Mutating an antibody against a bacterial helix-turn-helix protein

The target is a bacterial helix-turn-helix protein: MNNDLEILGDNIRIERAKRKLTQEQLAEMCGSMSGQHLGKIEKGEIDIRTTTLFAILRALDCDLKDLIDLRGEKNGKS

The starting antibody Fv, with each chain numbered sequentially, is: VH: QITLKESGPTLVKPTQTLTLTCTVSGFSLTKHSVHWIRQPPGKALEWLGVIYKWGDTNYNAAFMSRLTITKDNSKNQVVLTMNNMDPVDTATYYCARMSDRIAGFVYWGQGTLVTVSS VL: DIQMTQSPSSLSASVGDRVTITCKASQDIYALLAWYQQKPGKAPKLLIYDASKRATGVPDRFSGSGYGTDFTFTISSLQPEDIATYFCQQNIENPKTFGQGTKLEIK

Modelled complex:
């Protein structure tokens, strides 16, 4: 089931937009990540490294469960 | 004092390649992204692309087959190259930068009108 | 791509009038909306960012509101120097996209 990356990406976009950050601003806060790369992450189009995810969490000042909660959701019925 | 200034040819013939240079002052290209935006006469602004502080780029899909943005950090220059120019590409070309804290283009060059005609 | 649709395309008003311009995004952009003023032969000048915040040095008569897809720009009391074209622009994603502009003239 491919929707986990889409859920993660959607929530990254939501949390970024709530903080009134452009994709470029969030990418700059994360270090070497580009705005184009962040755009693809938010659309669920790429699989990201764990270290990239940690950089996003630190930049947004949020917990992993704010972006995805696999235990709190019904197991995806493929 | 932060400034950006576009320079390059004002007249280009159809099929030729446009090269424009944005010279920046008052900030470092190693710390800030620079965007290219154009405005056809009497029409809306069109975002062309950005070069990030890290050197990678993001292009508007409508132009990406013929658009290249490069920079030289030590010369404070950002260069736009657009191949296969057409009369519809006649526009004022701007380079611009956002502020660190403001989601908007705060700093603009004066713009340069590029006319594409025989 | 996110389309930005502005209304009206042109507008004529008297000094002292309240002027309202609207901008509609084709997708939810939350509050990531900017307004610019552009005078003939000049680069755009940022007036409003984050839908409602005035940029530095922008007079109090300029304001913005909205969230999601529907946004409003207001000049509370039109001044002669406010003759310009006004544009909205979304900042939530690339490509950045602009409204087609509203040309404001004084009667």
């Amino acid at each position: 089931m491919n929707n986990d990356l889409e859920i993660l990406g959607d929530n990254i976009r939501i949390e970024r937009a709530k903080r009134k950050l452009t994709q470029e601003q969030l990418a700059e806060m994360c270090g070497s990540m580009s705005g184009q790369h962040l755009g693809k992450i938010e659309k669920g189009e790429i699989d990201i490294r764990t270290t990239t995810l940690f950089a996003i969490l630190r930049a947004l000042d949020c917990d992993l469960k704010d972006l995805i909660d696999l235990r709190g959701e019904k197991n995806g019925k493929s | 004092q932060i400034t950006l200034k576009e320079s390059g040819p004002t007249l280009v013939k159809p099929t030729q390649t446009l090269t424009l240079t944005c010279t920046v002052s008052g900030f470092s290209l190693t710390k800030h992204s620079v965007h290219w935006i154009r405005q056809p006469p009497g029409k809306a602004l069109e975002w062309l692309g950005v070069i990030y502080k890290w050197g990678d780029t993001n292009y508007n899909a409508a132009f990406m087959s013929r658009l290249t943005i490069t920079k030289d950090n030590s010369k404070n220059q950002v260069v736009l190259t657009m191949n296969n120019m057409d009369p519809v590409d006649t526009a004022t070309y701007y380079c611009a930068r956002m502020s660190d804290r403001i989601a908007g283009f705060v700093y603009w060059g004066q713009g340069t009108l590029v006319t594409v005609s025989s | 791509d996110i389309q930005m649709t502005q209304s009206p395309s042109s507008l004529s008003a008297s000094v002292g009038d309240r002027v309202t311009i609207t901008c509609k995004a084709s997708q939810d952009i939350y509050a990531l909306l900017a307004w610019y003023q552009q005078k003939p032969g000049k680069a755009p000048k940022l007036l409003i960012y984050d839908a409602s915040k005035r940029a530095t040095g922008v007079p109090d008569r300029f304001s913005g509101s909205g969230y999601g897809t529907d946004f409003t720009f207001t000049i509370s009391s039109l001044q002669p120097e406010d003759i310009a074209t006004y544009f909205c622009q979304q900042n939530i994603e690339n490509p950045k996209t602009f409204g087609q502009g509203t040309k404001l003239e004084i009667k």

All structures and binding effects described here are computed predictions, and none has been measured.

The first mutant combines heavy W54L and light E93H, and my read is a large loss in predicted affinity. In the starting design, heavy W54 in CDR-H2 lies against target A27, E28, G31, M33 and S34 and hydrogen bonds to the G31 backbone. Light E93 in CDR-L3 forms a salt bridge with target R13. The mutant cannot be placed reliably on the target, and either mutation could be responsible. The starting design remains the current lead.

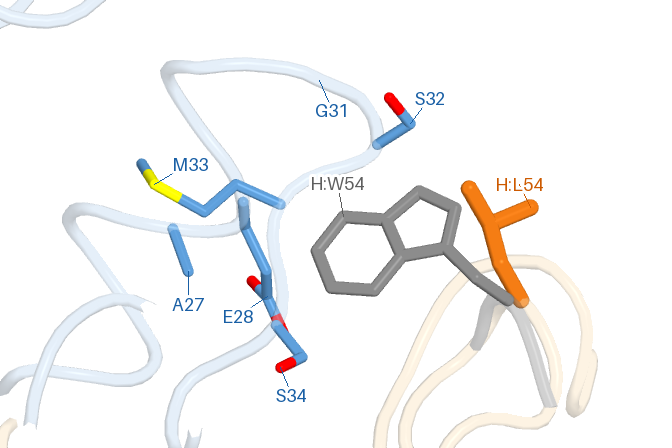
Heavy W54L is overlaid on the earlier pose, with the old side chain gray, the new one orange, and target residues including E28, G31 and S34 blue. The close-ups each come from a single predicted structure, whose polar contacts are dashed; only those that persist from model to model count as bonds in the text.

With heavy T57I and heavy D100K engineered in, the antibody is predicted to be a tighter partner. Heavy T57 only grazes target Q36, whereas the isoleucine makes a backbone hydrogen bond to it. In CDR-H3, heavy K100 keeps the backbone hydrogen bond to target Q25 and adds packing and a salt bridge with target E28. A positive charge plausibly suits that glutamate better than a negative one, though both mutations may contribute. This mutant becomes the current lead.

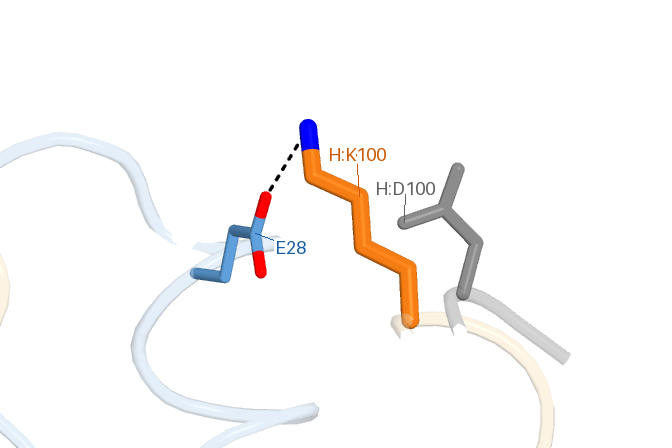
Heavy D100K is shown with target E28.

For light Y30R, the computed verdict is strongly destabilizing for binding. The CDR-L1 tyrosine rests on target A17 and K18, and with arginine no dependable pose emerges. Losing the ring while bringing a positive charge toward a lysine is a likely explanation.

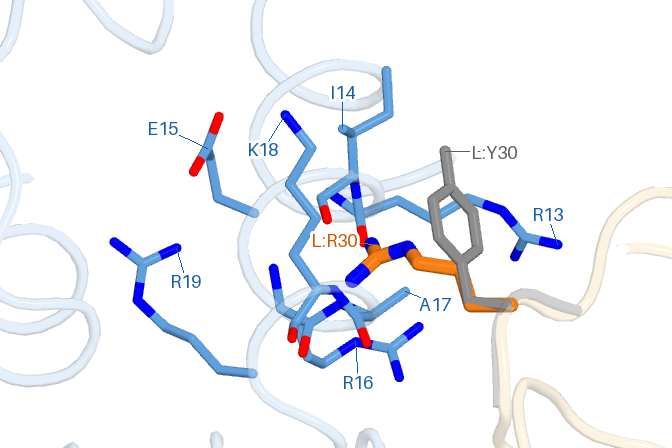
Light Y30R is overlaid on the earlier pose beside target R13 through R19.

Predicted binding deteriorates after light Q27D and light A31D. Light D31 turns a marginal contact with target K20 into packing and a salt bridge, while light D27 loses the glutamine's faint touch on target R13. Heavy K53 and W54 gain packing, but heavy I57 loses its bond to target Q36 and light I92 leaves target A17. An attractive new charge pair does not guarantee a better interface overall.

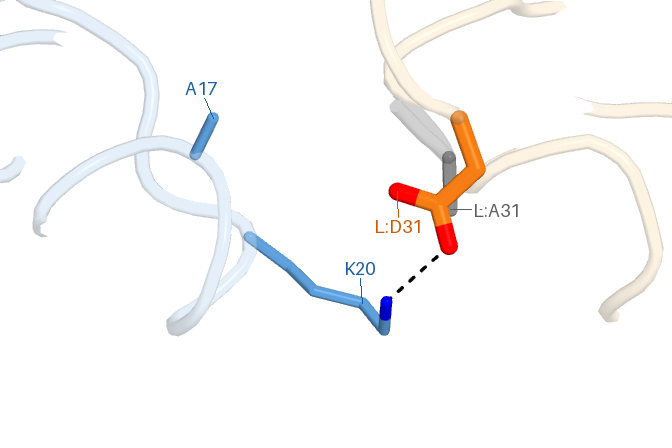
Light A31D is shown with target A17 and K20.

I read heavy K53N with light L32V as a large drop in expected affinity. In the current lead, heavy K53 forms a salt bridge with target E28, and light L32 nestles against target A17, K20 and L21. The mutant has no trustworthy pose. Asparagine lacks the charge and valine has less reach, so either could matter.

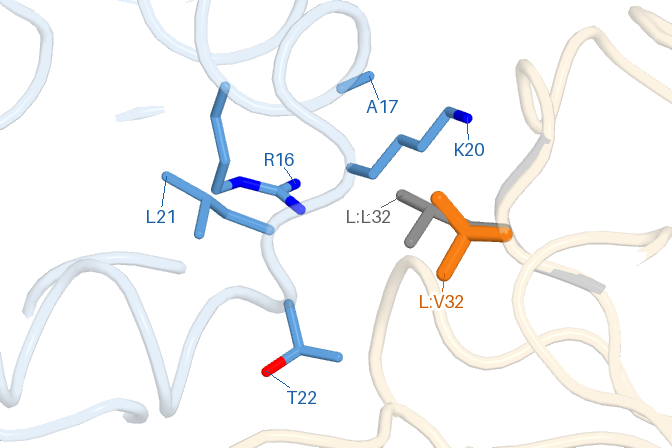
Light L32V is overlaid on the earlier pose near target A17, K20 and L21.

If heavy Y52T is introduced, the target is predicted to find the antibody a far looser partner. This CDR-H2 tyrosine covers target E24, G35 and Q36, and without it the binding position becomes uncertain. Glycine leaves room for a ring to lie close to the helix, a space that threonine is probably too small to fill.

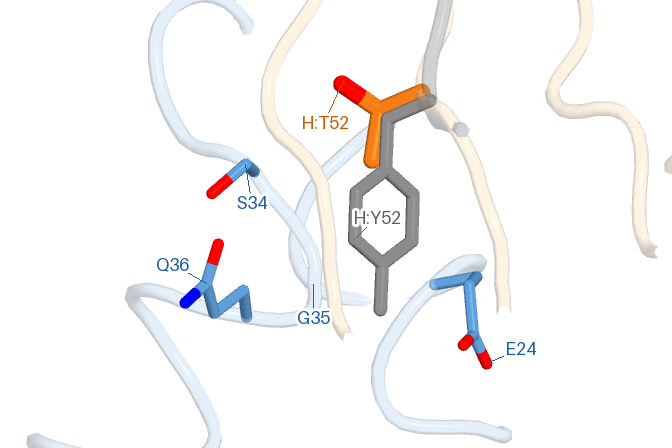
Heavy Y52T is shown with target E24, S34, G35 and Q36.

The modelled verdict on light I92L is destabilizing for binding. Both residues lean on target R13 and make a backbone hydrogen bond to target R16, but only isoleucine also contacts target A17. The two side chains are the same size, which suggests that the position of the branch decides the fit against this helix.

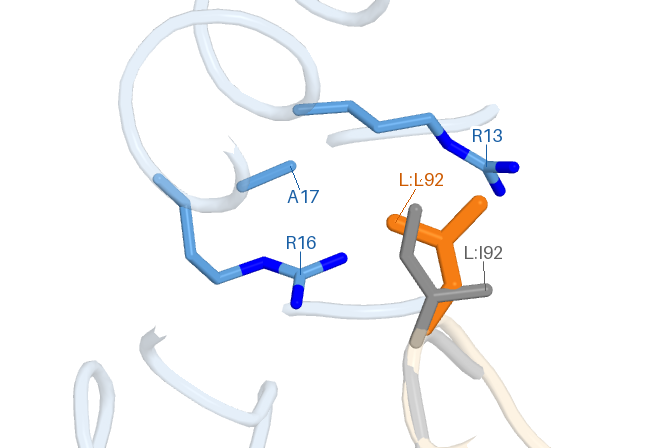
Light I92L is shown with target R13, R16 and A17.

After heavy S33N and light N91S, computed binding deteriorates sharply. Heavy S33 in CDR-H1 hydrogen bonds to target E24, and light N91 sits against target T22. No convincing complex is found for the mutant. Both swaps stay polar but change length, which may spoil a close fit at either site.

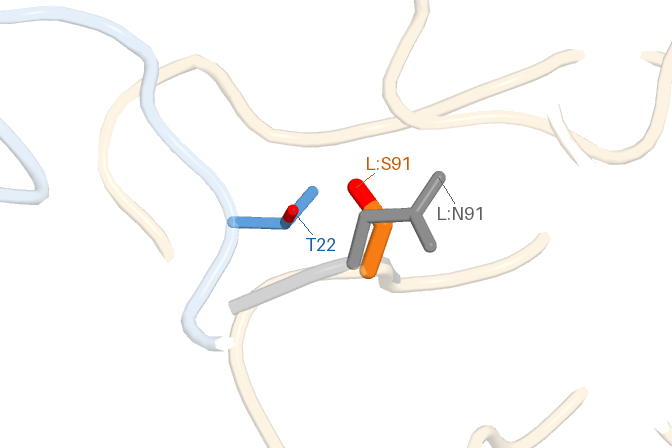
Light N91S is overlaid on the earlier pose next to target T22.

My read on heavy K100Y with light Q27R is a loss in predicted affinity. The tyrosine only brushes target E28, giving up the lysine's salt bridge and its backbone bond to target Q25. Light R27 finds no stable contact, where glutamine skimmed target R13. Heavy Y52 also trades target Q36 for S34, and heavy I57 loses its bond to target Q36. The missing salt bridge is a plausible cause, but this pair does not isolate it.

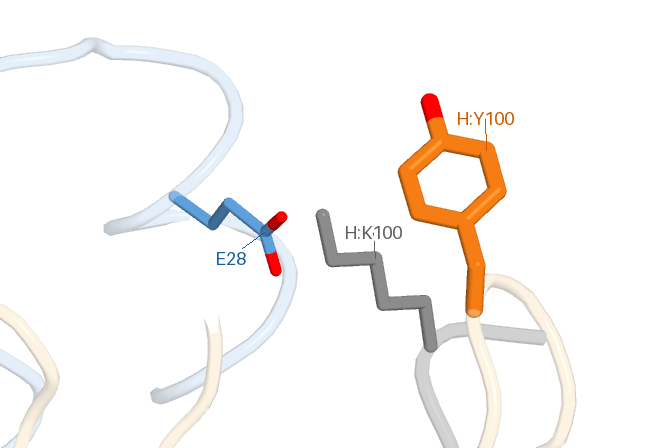
Heavy K100Y is shown beside target E28.

Put light I92K and light N94G into the antibody, and it is expected to be a much looser partner. Light I92 engages target R13, R16 and A17, while light N94 hardly reaches target Q23. The mutant's pose is unresolved. Lysine may be repelled by the arginines, and glycine may make CDR-L3 more flexible.

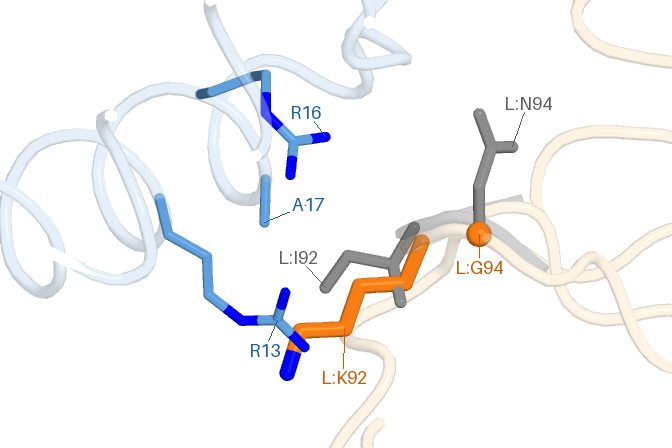
Light I92K and light N94G are overlaid on the earlier pose with target R13, R16 and A17.

Heavy N58D is computed to be stabilizing for binding. The asparagine makes only glancing contact with target Q36, and the aspartate has no lasting target contact, so its own contacts do not explain the result. The effect may be indirect, since heavy D56 now settles against target Q36 and light A31 against target K20. The current lead now carries heavy T57I, N58D and D100K.

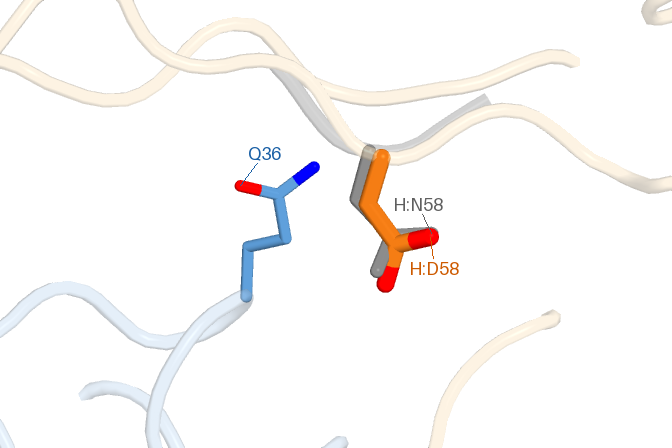
Heavy N58D is shown with target Q36.

Predicted binding remains comparable after heavy W54D. In this background the tryptophan rests on target S32 and S34, while aspartate scarcely reaches S34. Removing so much bulk at no clear cost suggests that the ring is dispensable here. The current lead is unchanged.

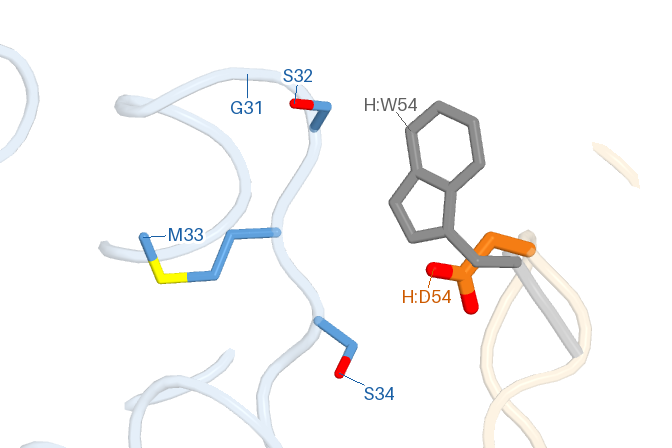
Heavy W54D is shown with target G31 through S34.

Heavy K100Y on its own reads as a loss in modelled affinity. This time the backbone hydrogen bond to target Q25 survives, but the salt bridge to target E28 disappears. With no second mutation involved, this is cleaner evidence that the lysine's charge contributes.

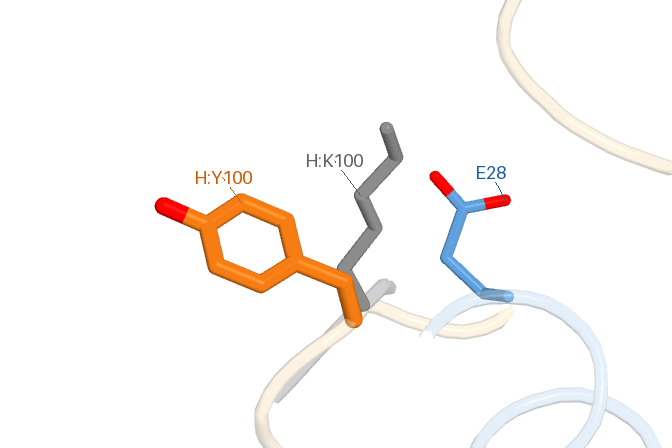
Heavy K100Y is drawn with target E28.

If heavy W54E is built in, the target is predicted to find a tighter partner. Glutamate gives up the tryptophan's contact with target S32 but stays against S34. Heavy D56 gains packing on target S34 and heavy D58 on target Q36, although light N91 loses target T22. Glutamate is one carbon longer than aspartate, and that reach may explain why it helps where aspartate is neutral. The mutation joins the current lead.

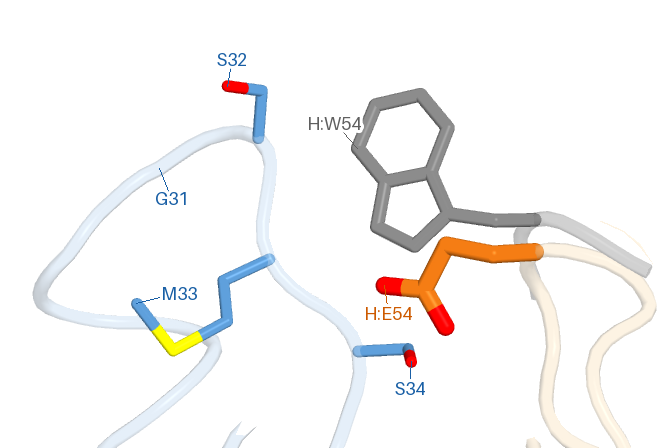
Heavy W54E is shown with target G31 through S34.

For heavy K100S with light I92L, the predicted verdict is severely destabilizing for binding. The backbone hydrogen bonds persist at both positions, but serine cannot form the salt bridge to target E28, and leucine again misses target A17. Light L32 also slips off target L21. The drop exceeds that of light I92L alone in an earlier background, so the two penalties probably accumulate.

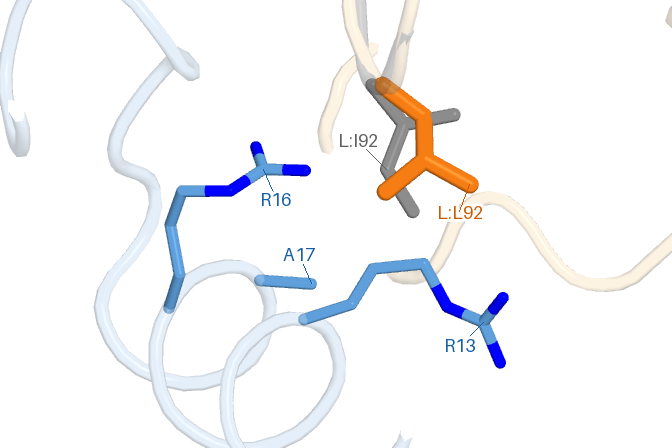
Light I92L is drawn beside target R13, R16 and A17.

Modelled binding deteriorates after light L32I. Isoleucine keeps the leucine's contacts with target A17 and K20 but not L21, and elsewhere heavy K53 loses its salt bridge to target E28. Like the valine tried earlier, isoleucine branches close to the backbone, which may fit this surface less well.

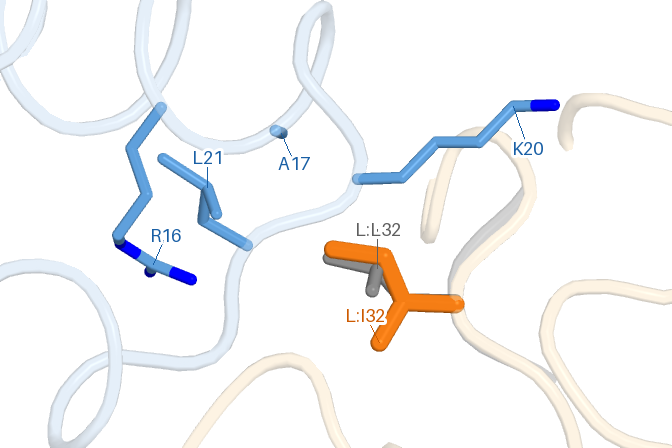
Light L32I is shown with target R16, A17, K20 and L21.

The best design overall carries heavy W54E, T57I, N58D and D100K with an unchanged light chain. Its interface is confidently modelled, and it is predicted to bind far better than the start.

Its sequence is: VH: QITLKESGPTLVKPTQTLTLTCTVSGFSLTKHSVHWIRQPPGKALEWLGVIYKEGDIDYNAAFMSRLTITKDNSKNQVVLTMNNMDPVDTATYYCARMSKRIAGFVYWGQGTLVTVSS VL: DIQMTQSPSSLSASVGDRVTITCKASQDIYALLAWYQQKPGKAPKLLIYDASKRATGVPDRFSGSGYGTDFTFTISSLQPEDIATYFCQQNIENPKTFGQGTKLEIK

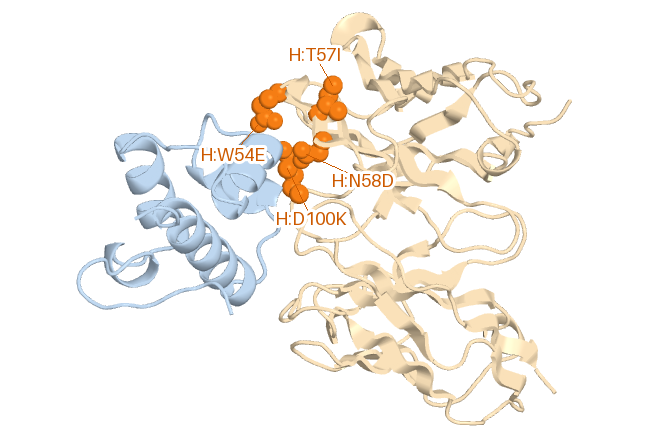
The whole final complex shows the target in pale blue and the antibody in pale orange, with side chains that differ from the start as orange spheres.

Against the target's acidic stretch, the predictions favor positive charge and hydrogen bonding. Heavy K100 and K53 pair with target E28, with the firmest evidence for heavy K100, and the small hydroxyl side chain of heavy S33 meets target E24. Around target S34 to Q36, they favor an aromatic ring at heavy 52, glutamate at heavy 54 and aspartate at heavy 58, alongside the hydrogen bond from heavy D56. Heavy I57 adds a backbone bond, though it is never tested alone.

Along target R13 to L21, the predictions favor closely fitted nonpolar surfaces: tyrosine at light 30, leucine at light 32 and isoleucine at light 92, with acidic light E93 facing target R13. They argue against bringing positive charge to light 30 or, less certainly, light 92, against shrinking heavy Y52, and against removing the charge from heavy K100. Even exchanging leucine and isoleucine at light 32 or 92 is predicted to weaken binding, so this helix appears to want a particular side-chain shape as well as hydrophobicity.